# Designing a minibinder for RNA 2',3'-cyclic phosphodiesterase

The target is RNA 2',3'-cyclic phosphodiesterase from Desulfovibrionaceae.

Target sequence: MPRLFVGIGLPPAHQAVAAGLVARLRPLACGPATWTRPDNAHLTLKFLGETDAARLPDITAALGRVAFAPFPLAVAGGGFFPSPSRPRVVWAGLAEGADSCRTLAAAVDAALARIGFAVEARPFAAHLTLGRLRDASRGCDVRGMLAVLGETVWPPATVEALTLYESTLGPQGPRYVALARFAGQEA

Starting binder: SVEDIVFHLQNTDDLGDDELRNVLKDYSDRELREVIAILEAQGMGRHERRVKRLILEALAERARQ

Predicted structure:
Amino acid sequence: MPRLFVGIGLPPAHQAVAAGLVARLRPLACGPATWTRPDNAHLTLKFLGETDAARLPDITAALGRVAFAPFPLAVAGGGFFPSPSRPRVVWAGLAEGADSCRTLAAAVDAALARIGFAVEARPFAAHLTLGRLRDASRGCDVRGMLAVLGETVWPPATVEALTLYESTLGPQGPRYVALARFAGQEA
Amino acid sequence: SVEDIVFHLQNTDDLGDDELRNVLKDYSDRELREVIAILEAQGMGRHERRVKRLILEALAERARQ
């Protein structure tokens, strides 16, 4: 069964910044890690999981009815899940567009709920995953990683579409394939 | 704090069960029980129910060792 999610892909300029950022983070990280591929840079709006391929036409139709206007997006800073003292995920944050992403995620959630997908129980929190650290017991240079995140400058972007992705696992982490793209509408 | 752990585990939807089981190894039995309590108090969607199921399996396995 295909593993699906709905997200916002980031443009080539952001992919380039993410690649340089990962290169700077890698020597500061503790132990083994899986780093996000530059072409996988994205924000997740809703994860659908393993989904019957027979549902793809209904999912595509529901996402096609989601209406939104394009909006600005600014990536800045970052942090760790669960926390800097136990760094398991390294992520970049948003200085602009987080509220618009939350509104779009809610619209996607509602549209998919009408065709039988479970509604999200948690508040939406937009973030760009950069890497997953497998062995936090070795101690990371967390202060150094925070400094690198904080000084990284990202170009401005506009969210113009949402995308239905299939996720497949490879030896270097997941690979994402765009199955469908749904453009926003100018107001 | 345990709320931070809940937030981390809520953002693991993209992981397969084996990878998520590996993530759970980072947390103590006490922390994992507190995670379940917080998830139940907040309300659980599909992923939170999956996280709870995997936590309960991990705790049962740890109890047999």

All structures and binding outcomes here are computational predictions, and none has been measured.

## Trial 1: Asn22Asp

Asn22, in the binder's helix 2, has no steady contact with the target. Evaluating Asn22Asp suggests essentially unchanged predicted binding. The aspartate forms a salt bridge with target Arg134, which apparently adds little. The starting design remains the parent, the best design so far, on which the next trial builds.

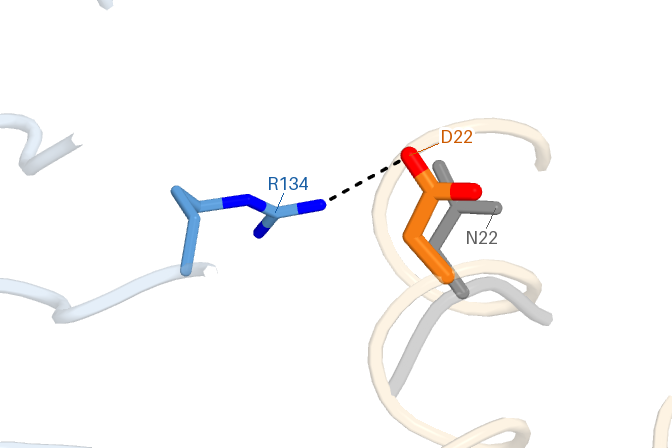
Asn22Asp beside target Arg134, with the old side chain gray, the new one orange and target residues blue. In every panel, a dashed line is a polar contact in that particular model; the discussion ignores those that don't recur across predictions.

## Trial 2: Asp14His, Glu19Met and Glu48Leu

The binder's loop residue Asp14 forms a salt bridge with target Arg132 and a backbone hydrogen bond to Arg3. Glu19 in helix 2 pairs with target Arg134, while Glu48 in helix 4 grazes target Ala121 and Arg122.

In the prediction, these changes seem to hurt binding severely, and no reliable bound arrangement emerges. Removing acids that face arginines is a plausible cause, though no single change can be blamed. The parent stays.

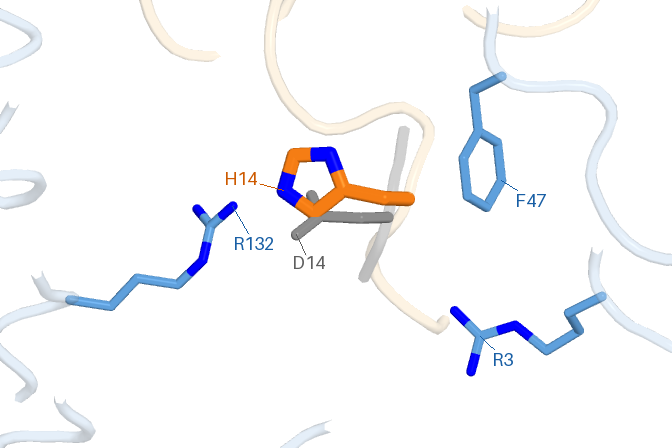
Asp14His, laid onto the parent's pose, with target Arg3, Phe47 and Arg132.

## Trial 3: Asn11Arg

Asn11 in helix 1 rests against target Phe81. With Asn11Arg, the design is predicted to be a better binder than the parent.

The arginine hydrogen-bonds to the backbone of target Pro123, probably helped by its long reach. Binder Asn22 and Val23 also engage target Arg88 while some other contacts drop away, so the benefit may be partly indirect. Arg11 is carried forward.

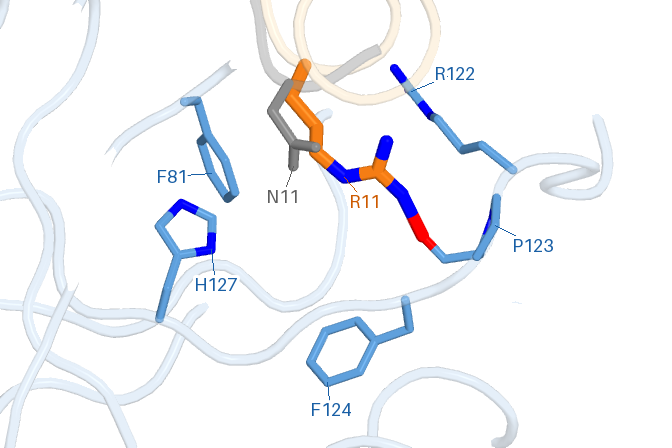
Asn11Arg among target Phe81, Arg122, Pro123, Phe124 and His127.

## Trial 4: Phe7Leu, Gln10Ser and Asn22Gln

In helix 1, Phe7 lies against target Phe81, Pro123 and Ala125, and Gln10 contacts target Arg122. Binder Asn22 hydrogen-bonds with target Arg88 and Arg134. With these changes applied, predicted binding is sharply reduced.

Ser10 preserves the old contacts, but Leu7 reaches only target Phe81, and Gln22 has no steady partner. Lost aromatic packing and lost hydrogen bonds may both contribute. The changes are dropped.

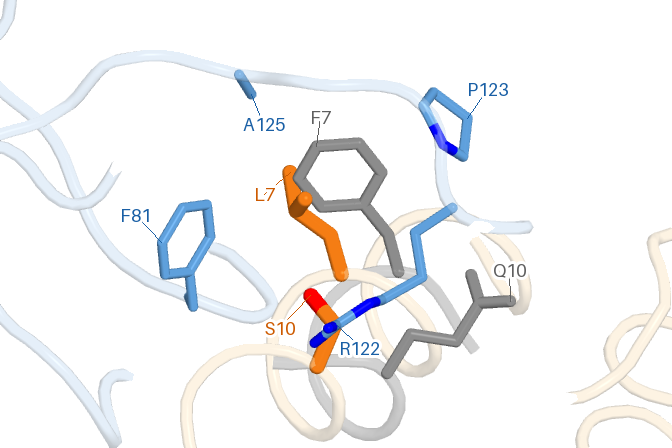
Phe7Leu and Gln10Ser with target Phe81, Arg122, Pro123 and Ala125.

## Trial 5: Ile5Asn

Ile5 in helix 1 only brushes target Pro82 and Arg86. Versus the parent, Ile5Asn is predicted to bind far worse.

The asparagine grazes target Arg88, and the binder shifts, losing contacts with target Phe81, Pro123 and Ala125 while gaining others. Position 5's own contacts do not explain the loss, so hydrophobic isoleucine may instead support the binder's fold. Ile5 stays.

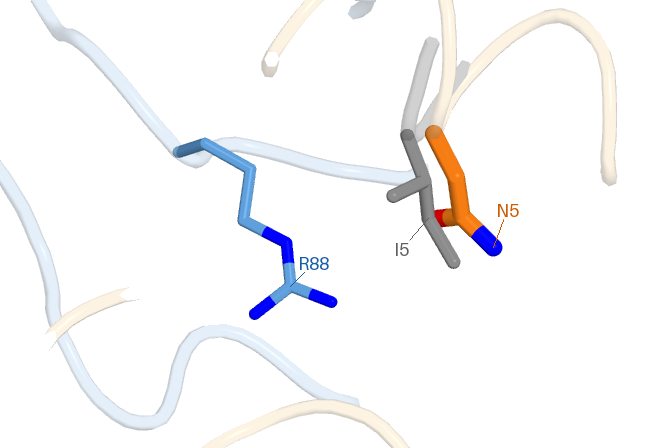
Ile5Asn near target Arg88, with the old binder laid onto the new pose.

## Trial 6: Asp14Glu

Binder Asp14 now sits against target Phe47 and pairs with Arg132. Introduce Asp14Glu and the result is a predicted improvement in binding.

Glutamate keeps both contacts, and its backbone hydrogen-bonds to target Arg3. The extra methylene probably lets the loop settle more comfortably while retaining the negative charge. Glu14 joins the parent.

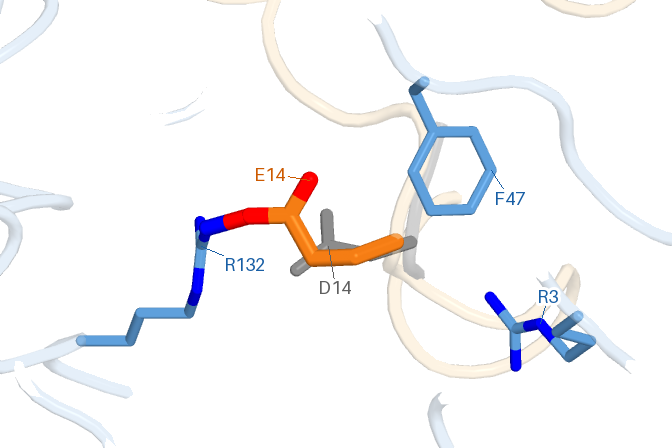
Asp14Glu with target Arg3, Phe47 and Arg132.

## Trial 7: Phe7Pro, Val23Leu and Arg50Lys

Binder Phe7 touches target Phe81 and Ala125, Val23 in helix 2 leans on target Arg88, and Arg50 in helix 4 has no steady target partner. Modelling these changes suggests much poorer binding.

The binder can no longer be placed with confidence. Proline removes an aromatic ring and can distort a helix, making it a suspect, but its effect is not isolated. The parent stands.

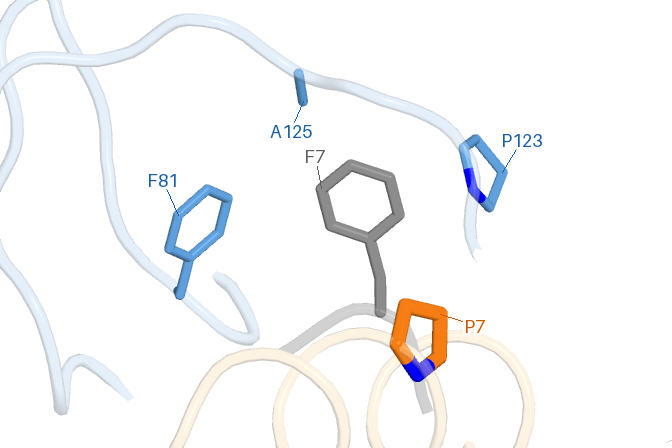
Phe7Pro with target Phe81, Pro123 and Ala125.

## Trial 8: Glu14Lys, Glu31Phe and Glu48Asp

Binder Glu14 pairs with target Arg132, Glu31 in helix 3 pairs with target Arg86, and binder Glu48 skims target Ala121 and Arg122. As computed, this combination seems to hurt binding badly.

No dependable pose is found. Reversing one charge and erasing another beside target arginines probably spoils the electrostatic match. None of the changes is kept.

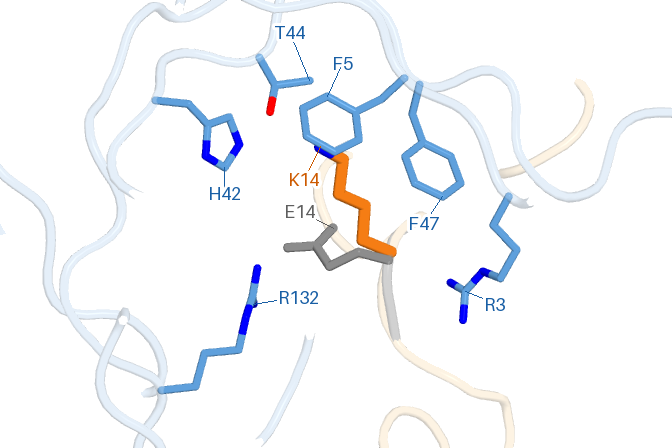
Glu14Lys, laid onto the parent's pose, near target Arg3, Phe47 and Arg132.

## Trial 9: His8Phe, Leu15Tyr and Asn22Asp

His8 in helix 1 nestles among target Phe81, Pro82 and Arg88. The binder's loop residue Leu15 touches target Arg132, and binder Asn22 hydrogen-bonds to target Arg88. The variant is expected to be a better binder than the parent.

Phe8 extends its packing to target Val89, Tyr15 stays against target Arg132, and Asp22 forms a salt bridge with target Arg88. Binder Glu19 also pairs with target Arg132. Fuller hydrophobic packing and better charge pairing may share the credit. All three changes are carried forward.

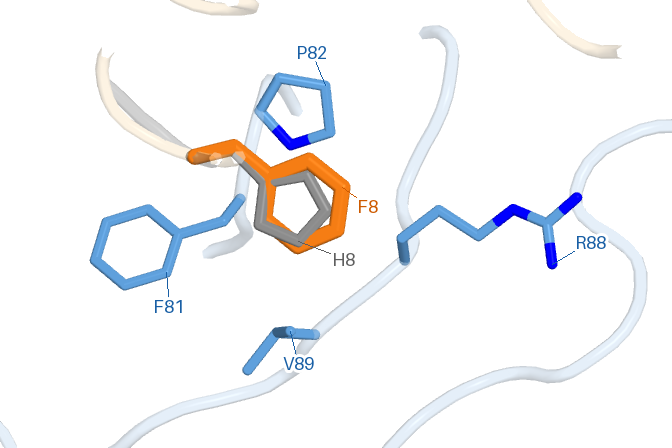
His8Phe among target Phe81, Pro82, Arg88 and Val89.

## Trial 10: Asp13Gly

The binder's loop residue Asp13 touches target Phe47 and forms a salt bridge with Arg122. With Asp13Gly applied, predicted binding is roughly maintained.

Glycine only grazes target Arg3 and Phe47, and binder Gln10 loses its hydrogen bond to target Arg122. These contacts appear dispensable, or loop flexibility may compensate for them. The parent keeps Asp13.

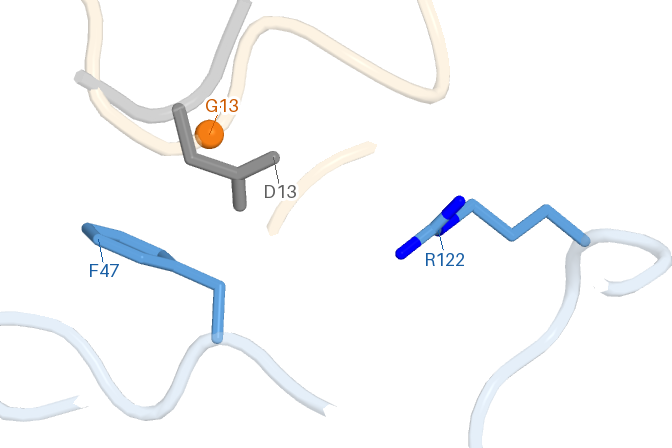
Asp13Gly with target Phe47 and Arg122.

## Trial 11: Asp13Gly, Val23Tyr and Arg49Tyr

Binder Asp13 contacts target Phe47 and Arg122, Val23 rests on target Arg88, and Arg49 in helix 4 makes no lasting target contact. Versus the parent, the variant is predicted to bind about equally well.

Gly13 again gives up the salt bridge, Tyr23 still lies against target Arg88, and Tyr49 finds no target partner. Position 23 apparently has room for a larger side chain. The parent is unchanged.

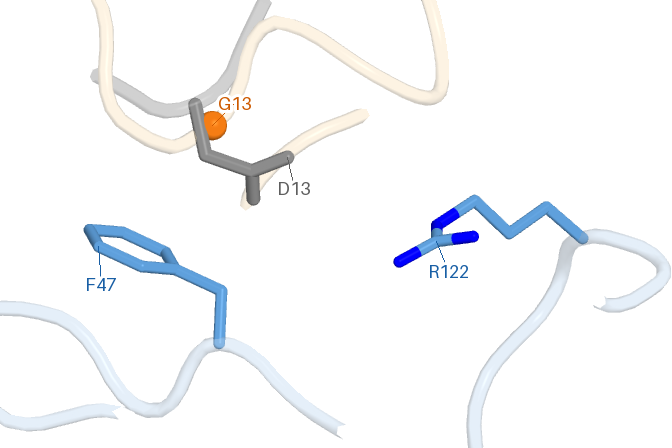
Asp13Gly in this combination, beside target Phe47 and Arg122.

## Trial 12: Phe8Leu

Binder Phe8 contacts target Phe81, Pro82, Arg88 and Val89. Introduce Phe8Leu and predicted binding declines.

Leucine loses target Val89 but keeps the other neighbours. Since both side chains are hydrophobic, the ring's size and shape probably matter here. Phe8 stays.

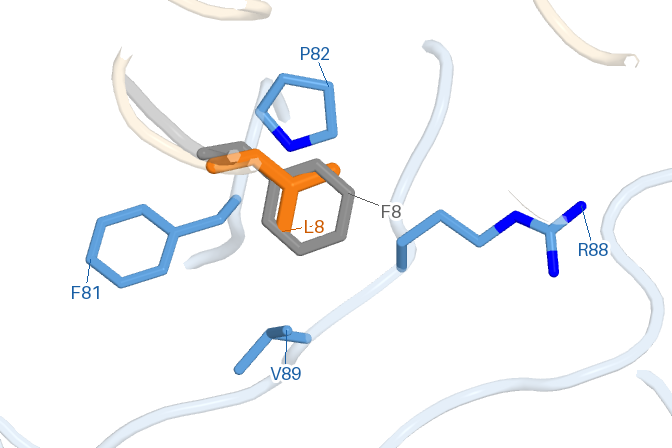
Phe8Leu among target Phe81, Pro82, Arg88 and Val89.

## Trial 13: Glu48Asp

In the current parent, Glu48 lies against target Arg122 and forms a salt bridge with it. Evaluating Glu48Asp suggests little change in predicted binding.

The shorter aspartate scarcely reaches that arginine, so this bridge seems to contribute little. The parent retains Glu48.

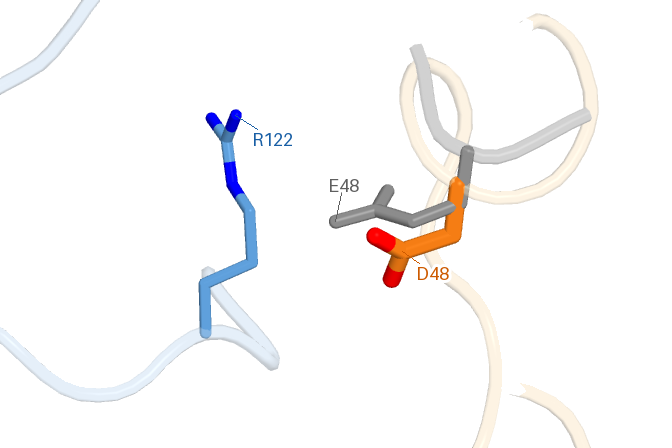
Glu48Asp beside target Arg122.

## Trial 14: Asp4Ile, Val23Asp and Glu31Gln

Asp4 in helix 1 touches target Pro82, Val23 touches target Arg88, and Glu31 pairs with target Arg86. In the model, these changes seem to hurt binding greatly.

Ile4 keeps its contact, Gln31 loses its partner, and Asp23 gains salt bridges with target Arg88 and Arg132. Meanwhile, binder Phe7 loses target Ala125, and binder Phe8 loses target Val89. The new charge pairs apparently cannot offset what is lost, though the individual effects are unresolved. The variant is dropped.

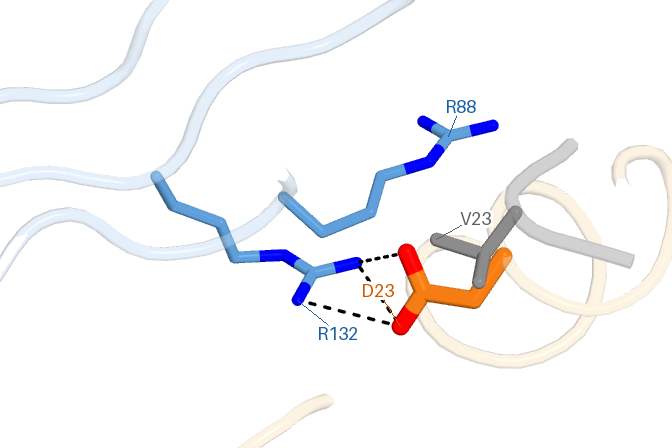
Val23Asp with target Arg88 and Arg132.

## Trial 15: Glu14Asp, Tyr15Leu and Asp22Asn

Binder Glu14 now lies against target Phe47 and Tyr176, hydrogen-bonding to the latter. Tyr15 touches target Arg132, and Asp22 pairs with target Arg88. Restoring the starting residues gives a design predicted to be a poorer binder than the parent.

Asp14 trades target Tyr176 for Arg3 and Arg132, while Leu15 keeps its contact. The salt bridges from binder positions 19 and 22 disappear, which may explain part of the decline. The parent stays.

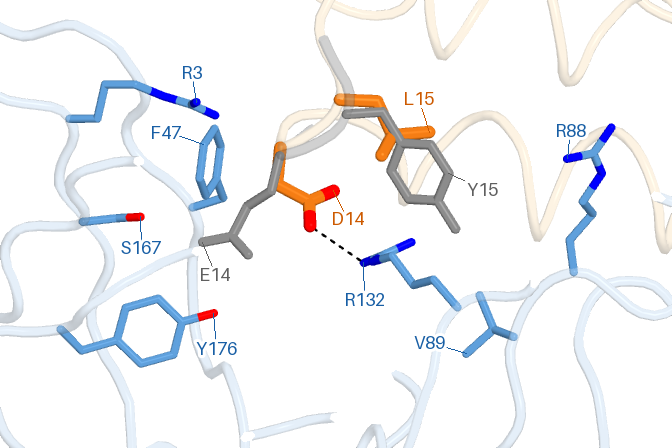
Glu14Asp and Tyr15Leu near target Arg3, Phe47, Arg88, Arg132 and Tyr176.

## Trial 16: Phe7Pro, Glu14Asp and Val23Tyr

Binder Phe7 meets target Phe81 and Ala125, Glu14 meets target Phe47 and Tyr176, and Val23 meets target Arg88. With these changes applied, predicted binding is reduced.

Pro7 has no steady contact, whereas Asp14 still hydrogen-bonds to target Tyr176 and Tyr23 still touches target Arg88. Losing the ring at position 7 is a likely contributor, though the shorter acid may also matter. The changes are not kept.

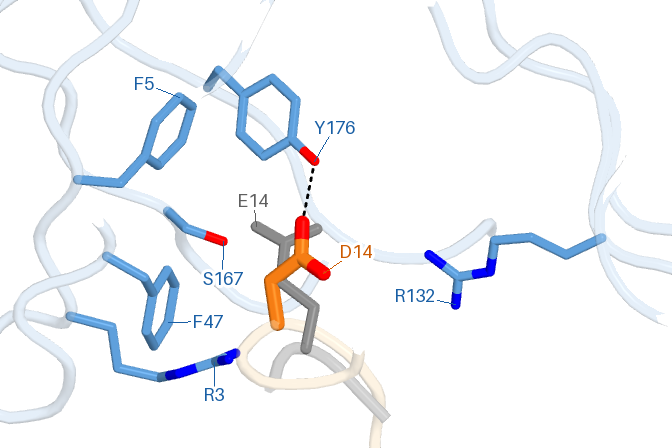
Glu14Asp near target Arg3, Phe47, Arg132 and Tyr176.

## The resulting design

The best design comes from trial 9 and carries His8Phe, Asn11Arg, Asp14Glu, Leu15Tyr and Asn22Asp. It is predicted to bind far better than the start, with a confidently modelled interface.

Final binder: SVEDIVFFLQRTDEYGDDELRDVLKDYSDRELREVIAILEAQGMGRHERRVKRLILEALAERARQ

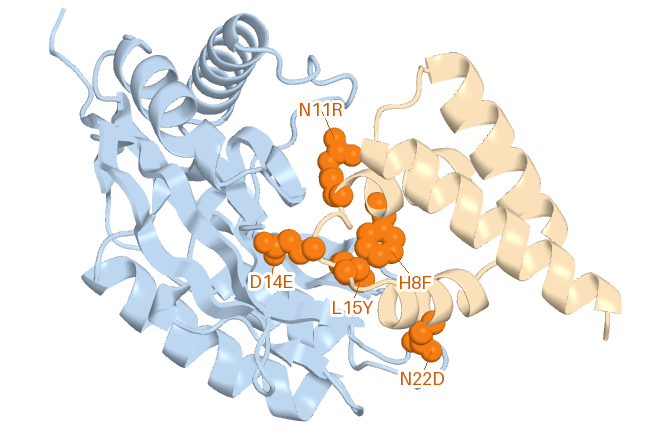
The final complex, with the target pale blue, the binder pale orange and side chains that differ from the start as orange spheres.

## What this target wants from a binder

The predictions favor aromatic packing from helix 1 around target Phe81. Phenylalanine outperforms leucine at binder position 8 and appears useful at 7, although that position changes only in combinations. They also favor isoleucine over asparagine at 5, and arginine at 11 reaching the backbone of target Pro123.

Around this patch, the predictions favor well-placed acids: glutamate over aspartate at binder position 14, beside target Phe47, and, on evidence from combined changes, acids at 19, 22 and 31 facing target Arg132, Arg88 and Arg86. Binder Tyr15 and an uncharged residue at 23 supply packing against target arginines. The salt bridges from binder positions 13 and 48 each appear optional.

The predictions argue against proline at 7, removing or reversing several negative charges together, and adding salt bridges at the expense of aromatic packing.